# Changes to a minibinder against translation elongation factor-like protein

The target was translation elongation factor-like protein.

Target sequence: MEEKLIGKITHYFTNIGVGVIEITDNKLKVGDSIHIKGTATDFEQKIASMQIEHENVKEAEAGQAIGLKVDQAVRDNDQVFKIIE

Starting minibinder: QRFTVEFRLEGDEKLVRFRPVDDPGAEILVYFPISTRKWYYFAPMNGLLAAVNITRRTLARIRREAKRIVAAN

Structure prediction before any mutation:
Amino acid sequence: MEEKLIGKITHYFTNIGVGVIEITDNKLKVGDSIHIKGTATDFEQKIASMQIEHENVKEAEAGQAIGLKVDQAVRDNDQVFKIIE
Amino acid sequence: QRFTVEFRLEGDEKLVRFRPVDDPGAEILVYFPISTRKWYYFAPMNGLLAAVNITRRTLARIRREAKRIVAAN
Repeated sequence: MEEKLIGKITHYFTNIGVGVIEITDNKLKVGDSIHIKGTATDFEQKIASMQIEHENVKEAEAGQAIGLKVDQAVRDNDQVFKIIE
Repeated sequence: QRFTVEFRLEGDEKLVRFRPVDDPGAEILVYFPISTRKWYYFAPMNGLLAAVNITRRTLARIRREAKRIVAAN
């Protein structure tokens, strides 16, 4: 299993379960699997949808920040990796 | 398009919810966390109908109204 760095969590809205990911490397697409990990965080999930601002997008690249409904709570600075098959 | 508008303060986060009267599932959530001091705009993450029904002019009104409400609270 191979993973590529995507970026990091910069904010978590607990009431709606949305994490903000700042993308620093590579691209992220709907359908990708990601691995979110930090000192208190370690889980994988598929990207079912993501938003830039209020609009759903199918892909995002370095330099953009996206909102994502996360399966588990996340913390600022948790790392985000894209899982490659 | 007419909206019900709700303000909430949850911890350090100011939230304004704009919910169309005739399509409540097509809402826009506007957050302004005190810690980041950035504006965040989300349509429901379930991706149903929210973005389809909002024009650029309506969005501009939502942005202006949200900023006014946050400044007043």

All structures and outcomes below were computed, and none was confirmed by experiment.

## Round 1: Y40F

With Y40F, in its fourth strand, the binder was predicted to bind far worse than the starting design. The tyrosine had rested against target F13 and V20, whereas the variant could not be placed reliably on the target. Phenylalanine lacks only the hydroxyl, so that group seemed to matter, although the contacts did not reveal why. The starting design remained the running best.

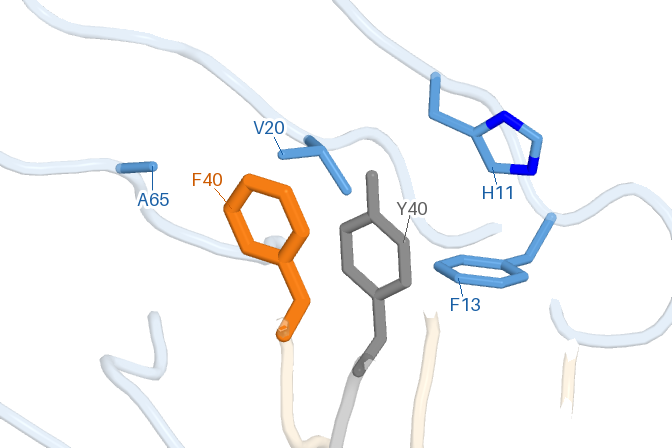
Binder change Y40F, with the old side chain in gray, the new one in orange, and target H11, F13, V20 and A65 in blue. The close-ups each come from a single predicted structure, whose polar contacts are dashed; the description keeps to bonds found in a majority of the models.

## Round 2: Y31L

Y31L, in the third strand, ranked about level with the running best and was not kept. Leucine preserved the tyrosine's packing against target F13 and I16 but lost its contact and hydrogen bond with target N15, which bonded to binder E13 instead. A nonaromatic hydrophobic side chain appeared adequate here.

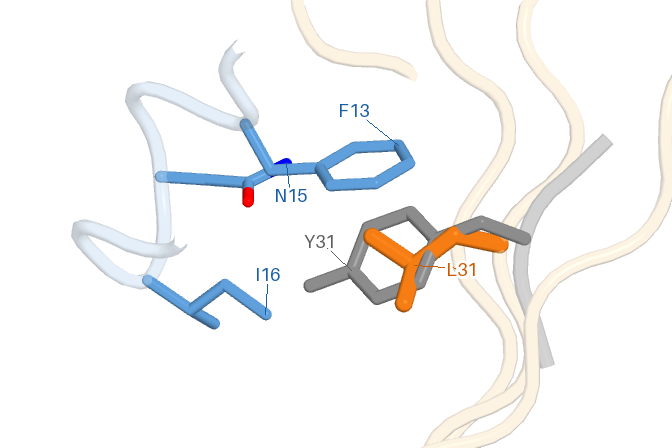
Binder change Y31L beside target F13, N15 and I16.

## Round 3: P33V

P33V, also in the third strand, was expected to help, and the variant became the running best. Valine lay against target H11 and F13, as proline had. Binder E13 gained packing against target H11, while binder E10 and T36 lost some of theirs. Valine favors strands and restores the backbone NH that proline lacks, so the benefit may have come from a better-formed strand.

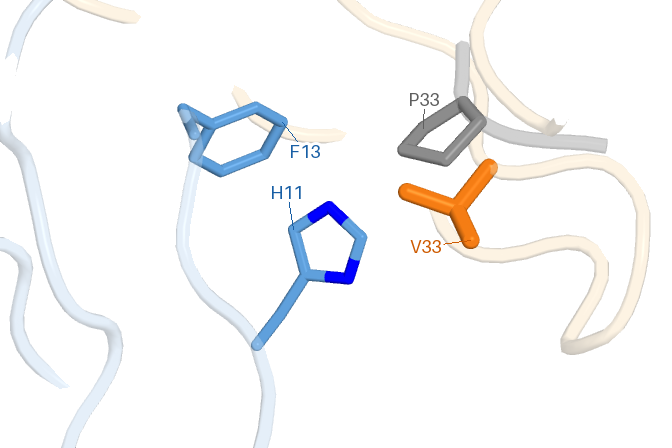
Binder change P33V with target H11 and F13.

## Round 4: E13V

The second-strand change E13V was predicted to diminish binding sharply and was dropped. Glutamate had hydrogen-bonded to target H11 and packed against both H11 and F13, while valine touched only F13. A short nonpolar side chain cannot bond to histidine, and losing that partner probably explained the decline.

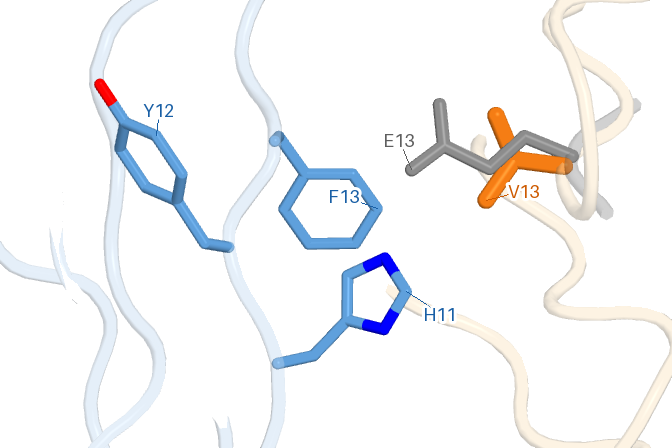
Binder change E13V near target H11, Y12 and F13.

## Round 5: F42I

F42I, in the fourth strand, ranked lower than the running best and was set aside. The phenylalanine had spanned target F13, I16 and V18. Isoleucine no longer reached V18, and binder V33 lost its contact with target F13. The smaller, branched side chain apparently covered this hydrophobic patch less completely than a broad ring.

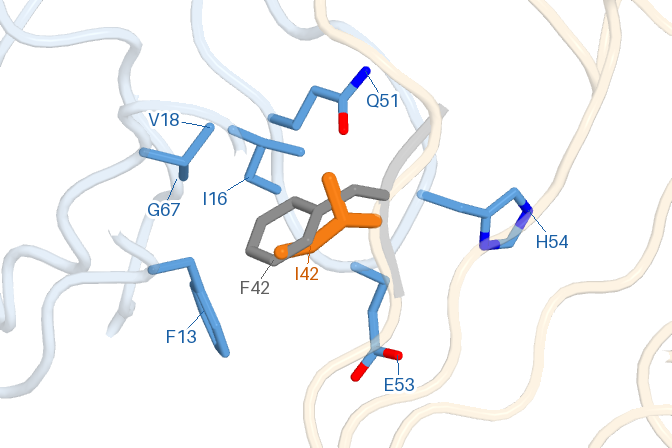
Binder change F42I among target residues including F13, I16 and V18.

## Round 6: L48F

Predicted binding was essentially unchanged by the loop change L48F, so leucine stayed. It had touched target A48, whereas phenylalanine found no consistent partner. Since that contact disappeared without evident cost, it probably contributed little.

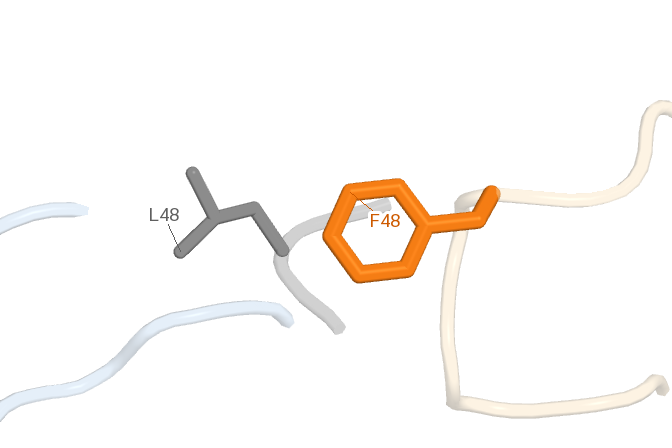
Binder change L48F, with the old binder laid onto the new pose and no target residue near enough to draw.

## Round 7: E10A

E10A, in the first strand, was expected neither to help nor to hurt and was not adopted. Glutamate had hydrogen-bonded to target N15, and alanine made no lasting contact. The contrast with binder E13 suggested that similar-looking hydrogen bonds can differ greatly in value, perhaps depending on the packing around them.

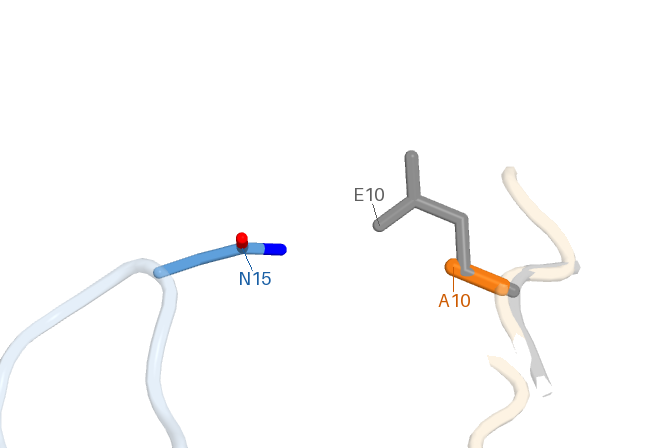
Binder change E10A beside target N15.

## Round 8: F42D

The F42D variant was expected to be a far weaker binder and was discarded. With the fourth-strand ring gone from target F13, I16 and V18, no dependable arrangement of the complex emerged. Aspartate is small and charged, so it probably both left the patch uncovered and resisted burial against nonpolar side chains.

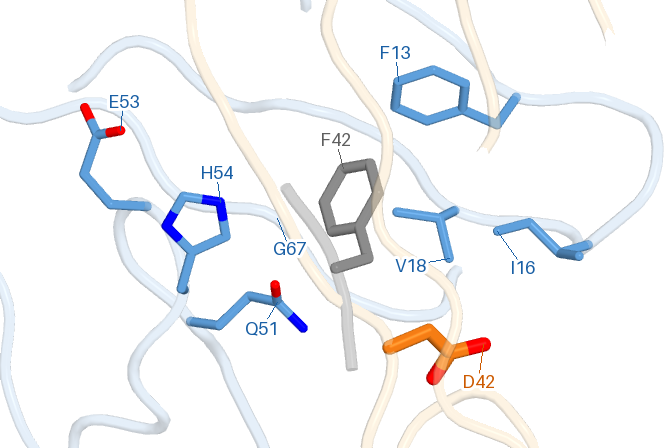
Binder change F42D, with target F13, I16 and V18 among the residues drawn.

## Round 9: F42T

F42T, at the same position, ranked far lower than the running best, which kept its phenylalanine. The threonine variant had no trustworthy placement against target F13, I16 and V18 or anywhere else. Threonine is uncharged, so charge alone could not account for the results here. Together, the substitutions suggested a need for both bulk and hydrophobicity.

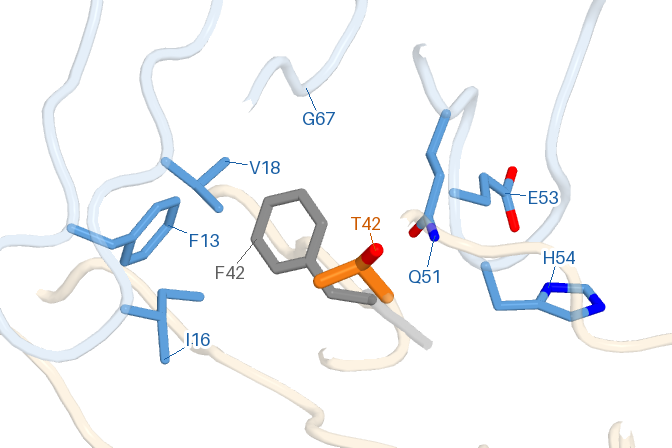
The F42T variant laid onto the earlier design's pose, near target residues including F13, I16 and V18.

## Round 10: L59M

L59M, in the binder's helix, was predicted to boost binding and joined P33V in the running best. Both leucine and methionine packed against target H54, so the contacts alone did not explain the gain. The longer, more flexible methionine may have fitted the histidine ring more closely.

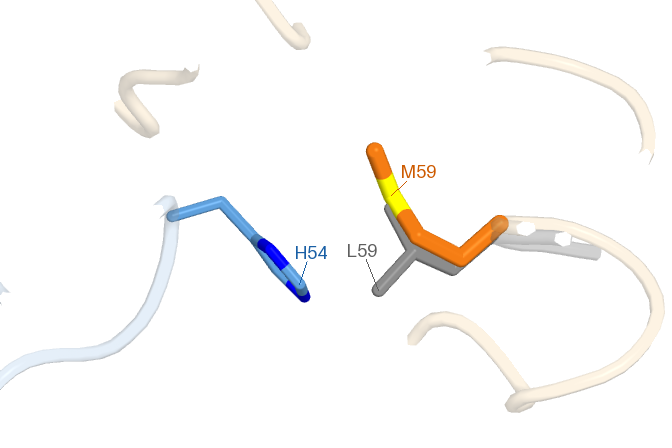
Binder change L59M next to target H54.

## Round 11: R8V

With R8V, in the first strand, the design was predicted to bind about as well as before, and arginine was retained. It had only grazed target N15, and valine made no persistent contact. Neither length nor positive charge seemed important at this edge of the interface.

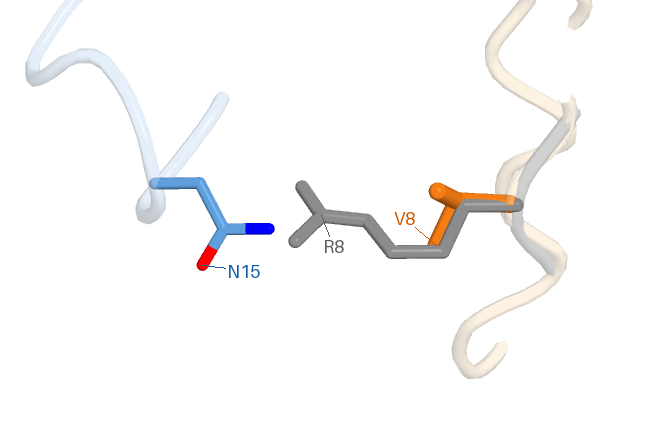
Binder change R8V near target N15.

## Round 12: P44L

The fourth-strand variant P44L was expected to be a far stronger binder and became the running best. The position itself hardly met the target: proline had brushed target Q51, and leucine brushed target I16.

The larger differences lay elsewhere. Binder L49, in a loop, now packed against target V18 and L68 and formed a backbone hydrogen bond with target S49. Meanwhile, binder M45 left target V18 and Q51, and binder I28 left target H54. Proline restricts backbone geometry, so replacing it plausibly let the strand and following loop settle differently.

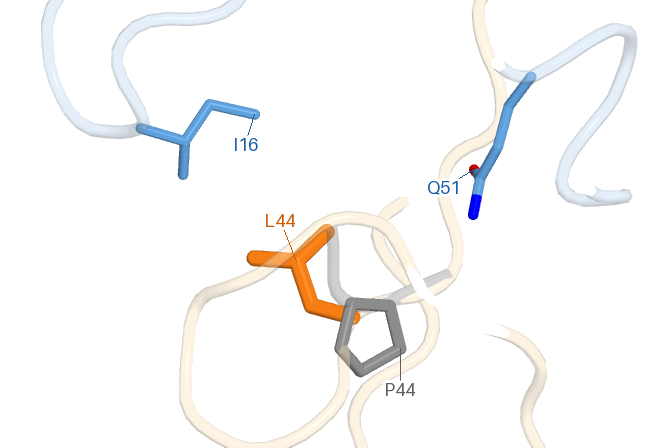
Binder change P44L with target I16 and Q51.

## Round 13: K38N

K38N, in the fourth strand, left the ranking about where it was and was not carried forward. Lysine had formed a salt bridge with target E22, while the shorter, neutral asparagine had no regular partner. The bridge seemed dispensable, as often happens when water competes for charged groups.

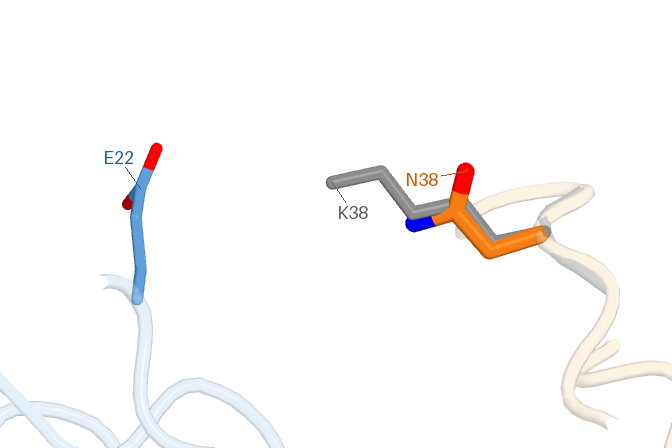
Binder change K38N beside target E22.

## Round 14: L49F

The loop change L49F made no clear difference to predicted binding, and leucine remained. Phenylalanine kept the packing against target V18, Q51 and L68 and extended it to target S49, M50, G67 and K69, but the backbone hydrogen bond to S49 was lost. These effects may have cancelled, leaving no advantage from the wider footprint.

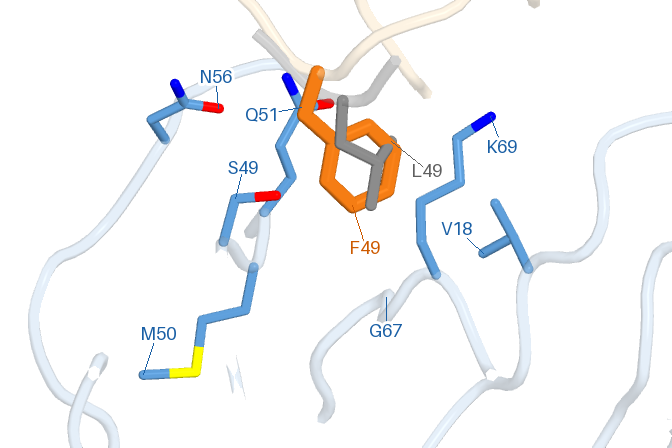
Binder change L49F among target residues including V18, S49, M50 and Q51.

## Round 15: Y40R

Y40R, in the fourth strand, was expected to hurt greatly and was rejected. Tyrosine had packed against target F13 and V20, whereas arginine only skimmed target V20 and A65. Taken with Y40F, this suggested that neither a bare ring nor a long polar side chain sufficed, and that the site favored tyrosine's combination of ring and hydroxyl.

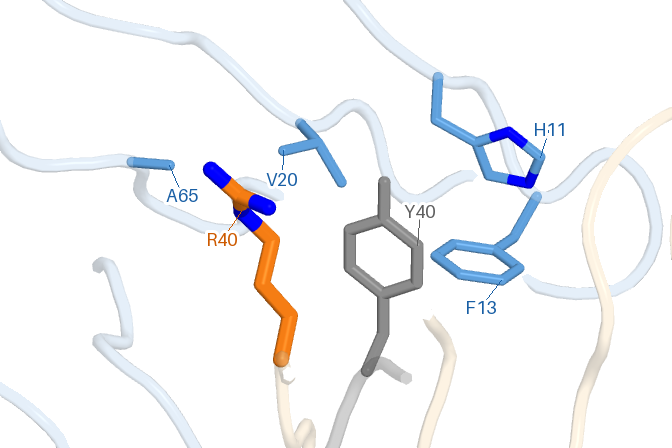
Binder change Y40R with target H11, F13, V20 and A65.

## Round 16: W39F

W39F ranked roughly even with the running best and was not kept. Neither ring made sustained contact with the target, although binder R63 gained a hydrogen bond to target H54 in the variant. Side chains alternate faces along a strand, so this fourth-strand residue probably pointed away from the surface that its neighbor Y40 engaged.

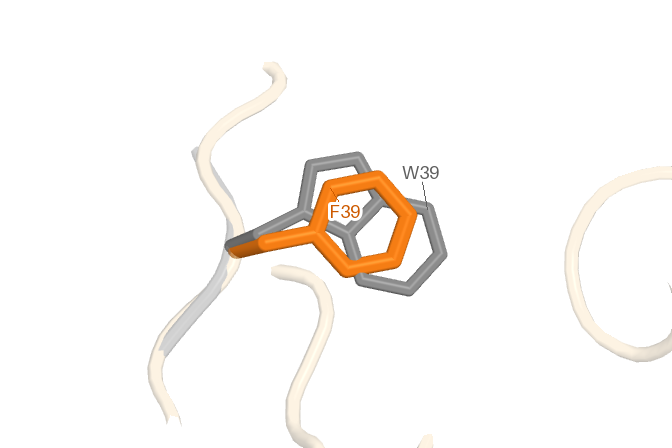
Binder change W39F, with no target residue close enough to show.

## Round 17: Y41I

Y41I, further along the same strand, was predicted to leave binding much the same, so tyrosine stayed. Isoleucine preserved the packing against target E53 and added some against target H54. The hydrogen bond between this residue's backbone and that of target H54 also survived. Such a bond needs no particular side chain, which may explain why another strand-favoring residue was tolerated.

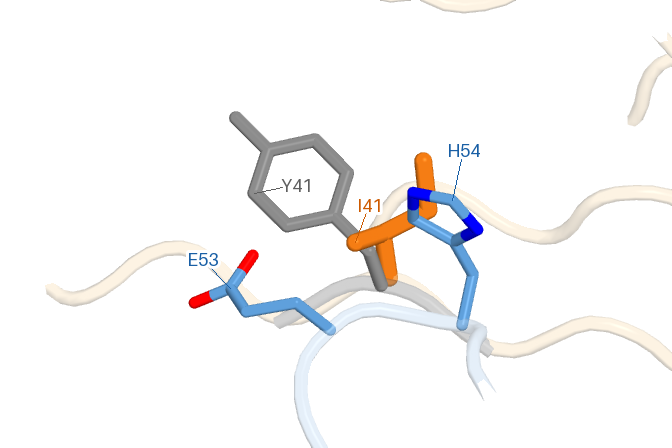
Binder change Y41I alongside target E53 and H54.

## Round 18: A43T

The fourth-strand variant A43T was expected to be about as strong a binder as the running best and did not replace it. Threonine kept alanine's backbone hydrogen bond to target Q51. In place of packing against target H54, it bonded to that residue's backbone and also to Q51, while binder A51 gained a backbone bond to target N56. The new bonds may only have repaid the cost of taking polar groups out of water.

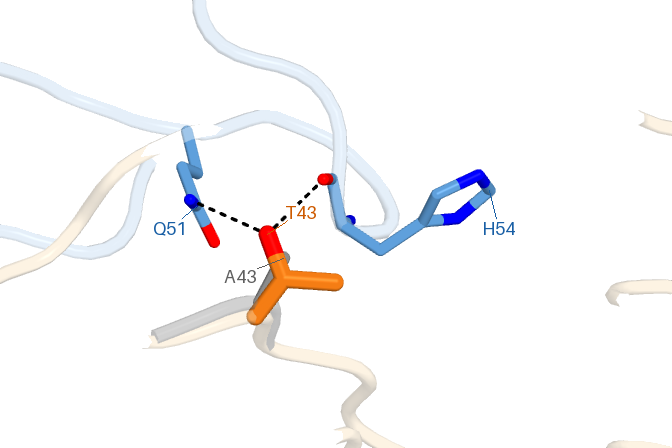
Binder change A43T with target Q51 and H54.

## Round 19: L44I

L44I, at the next position, ranked about the same, and leucine was retained. Its faint contact with target I16 disappeared with isoleucine, and binder A51 gained a backbone hydrogen bond to target N56. This tolerance supported the idea that P44L had worked mainly by removing proline.

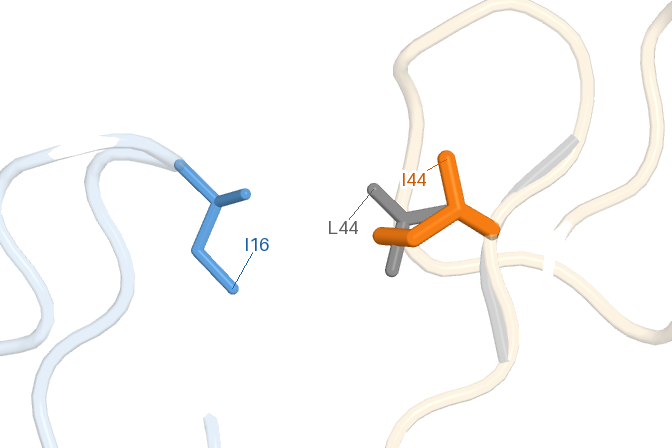
Binder change L44I near target I16.

## The overall best design

The best of the series carried P33V, P44L and L59M. It ranked far higher than the starting design, and its interface was predicted with confidence.

Final sequence: QRFTVEFRLEGDEKLVRFRPVDDPGAEILVYFVISTRKWYYFALMNGLLAAVNITRRTMARIRREAKRIVAAN

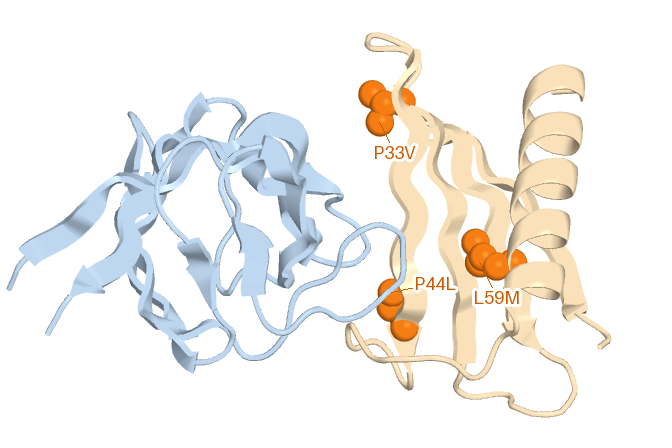
The whole final complex, with the target in pale blue, the binder in pale orange, and the side chains from P33V, P44L and L59M as orange spheres.

## What this target wants from a binder

The predictions favored aromatic cover for the target's hydrophobic patch, with binder F42 against target F13, I16 and V18, and binder Y40, hydroxyl included, against target F13 and V20. Beside that patch, they favored a glutamate at binder position 13 that could pack against target H11 and hydrogen-bond to it.

They also favored valine at binder position 33, leucine or isoleucine at 44, and methionine at 59 against target H54. Binder positions 41 and 43 supplied backbone hydrogen bonds to target H54 and Q51 and tolerated the side chains tried, while binder positions 31 and 49 accepted either leucine or an aromatic residue.

The choices to avoid, by these predictions, were proline at binder strand positions 33 and 44, smaller or polar residues at 42, phenylalanine or arginine at 40, and valine at 13. Polar contacts from binder positions 10 and 38 were individually dispensable, and simply adding contacts did not reliably improve predicted binding.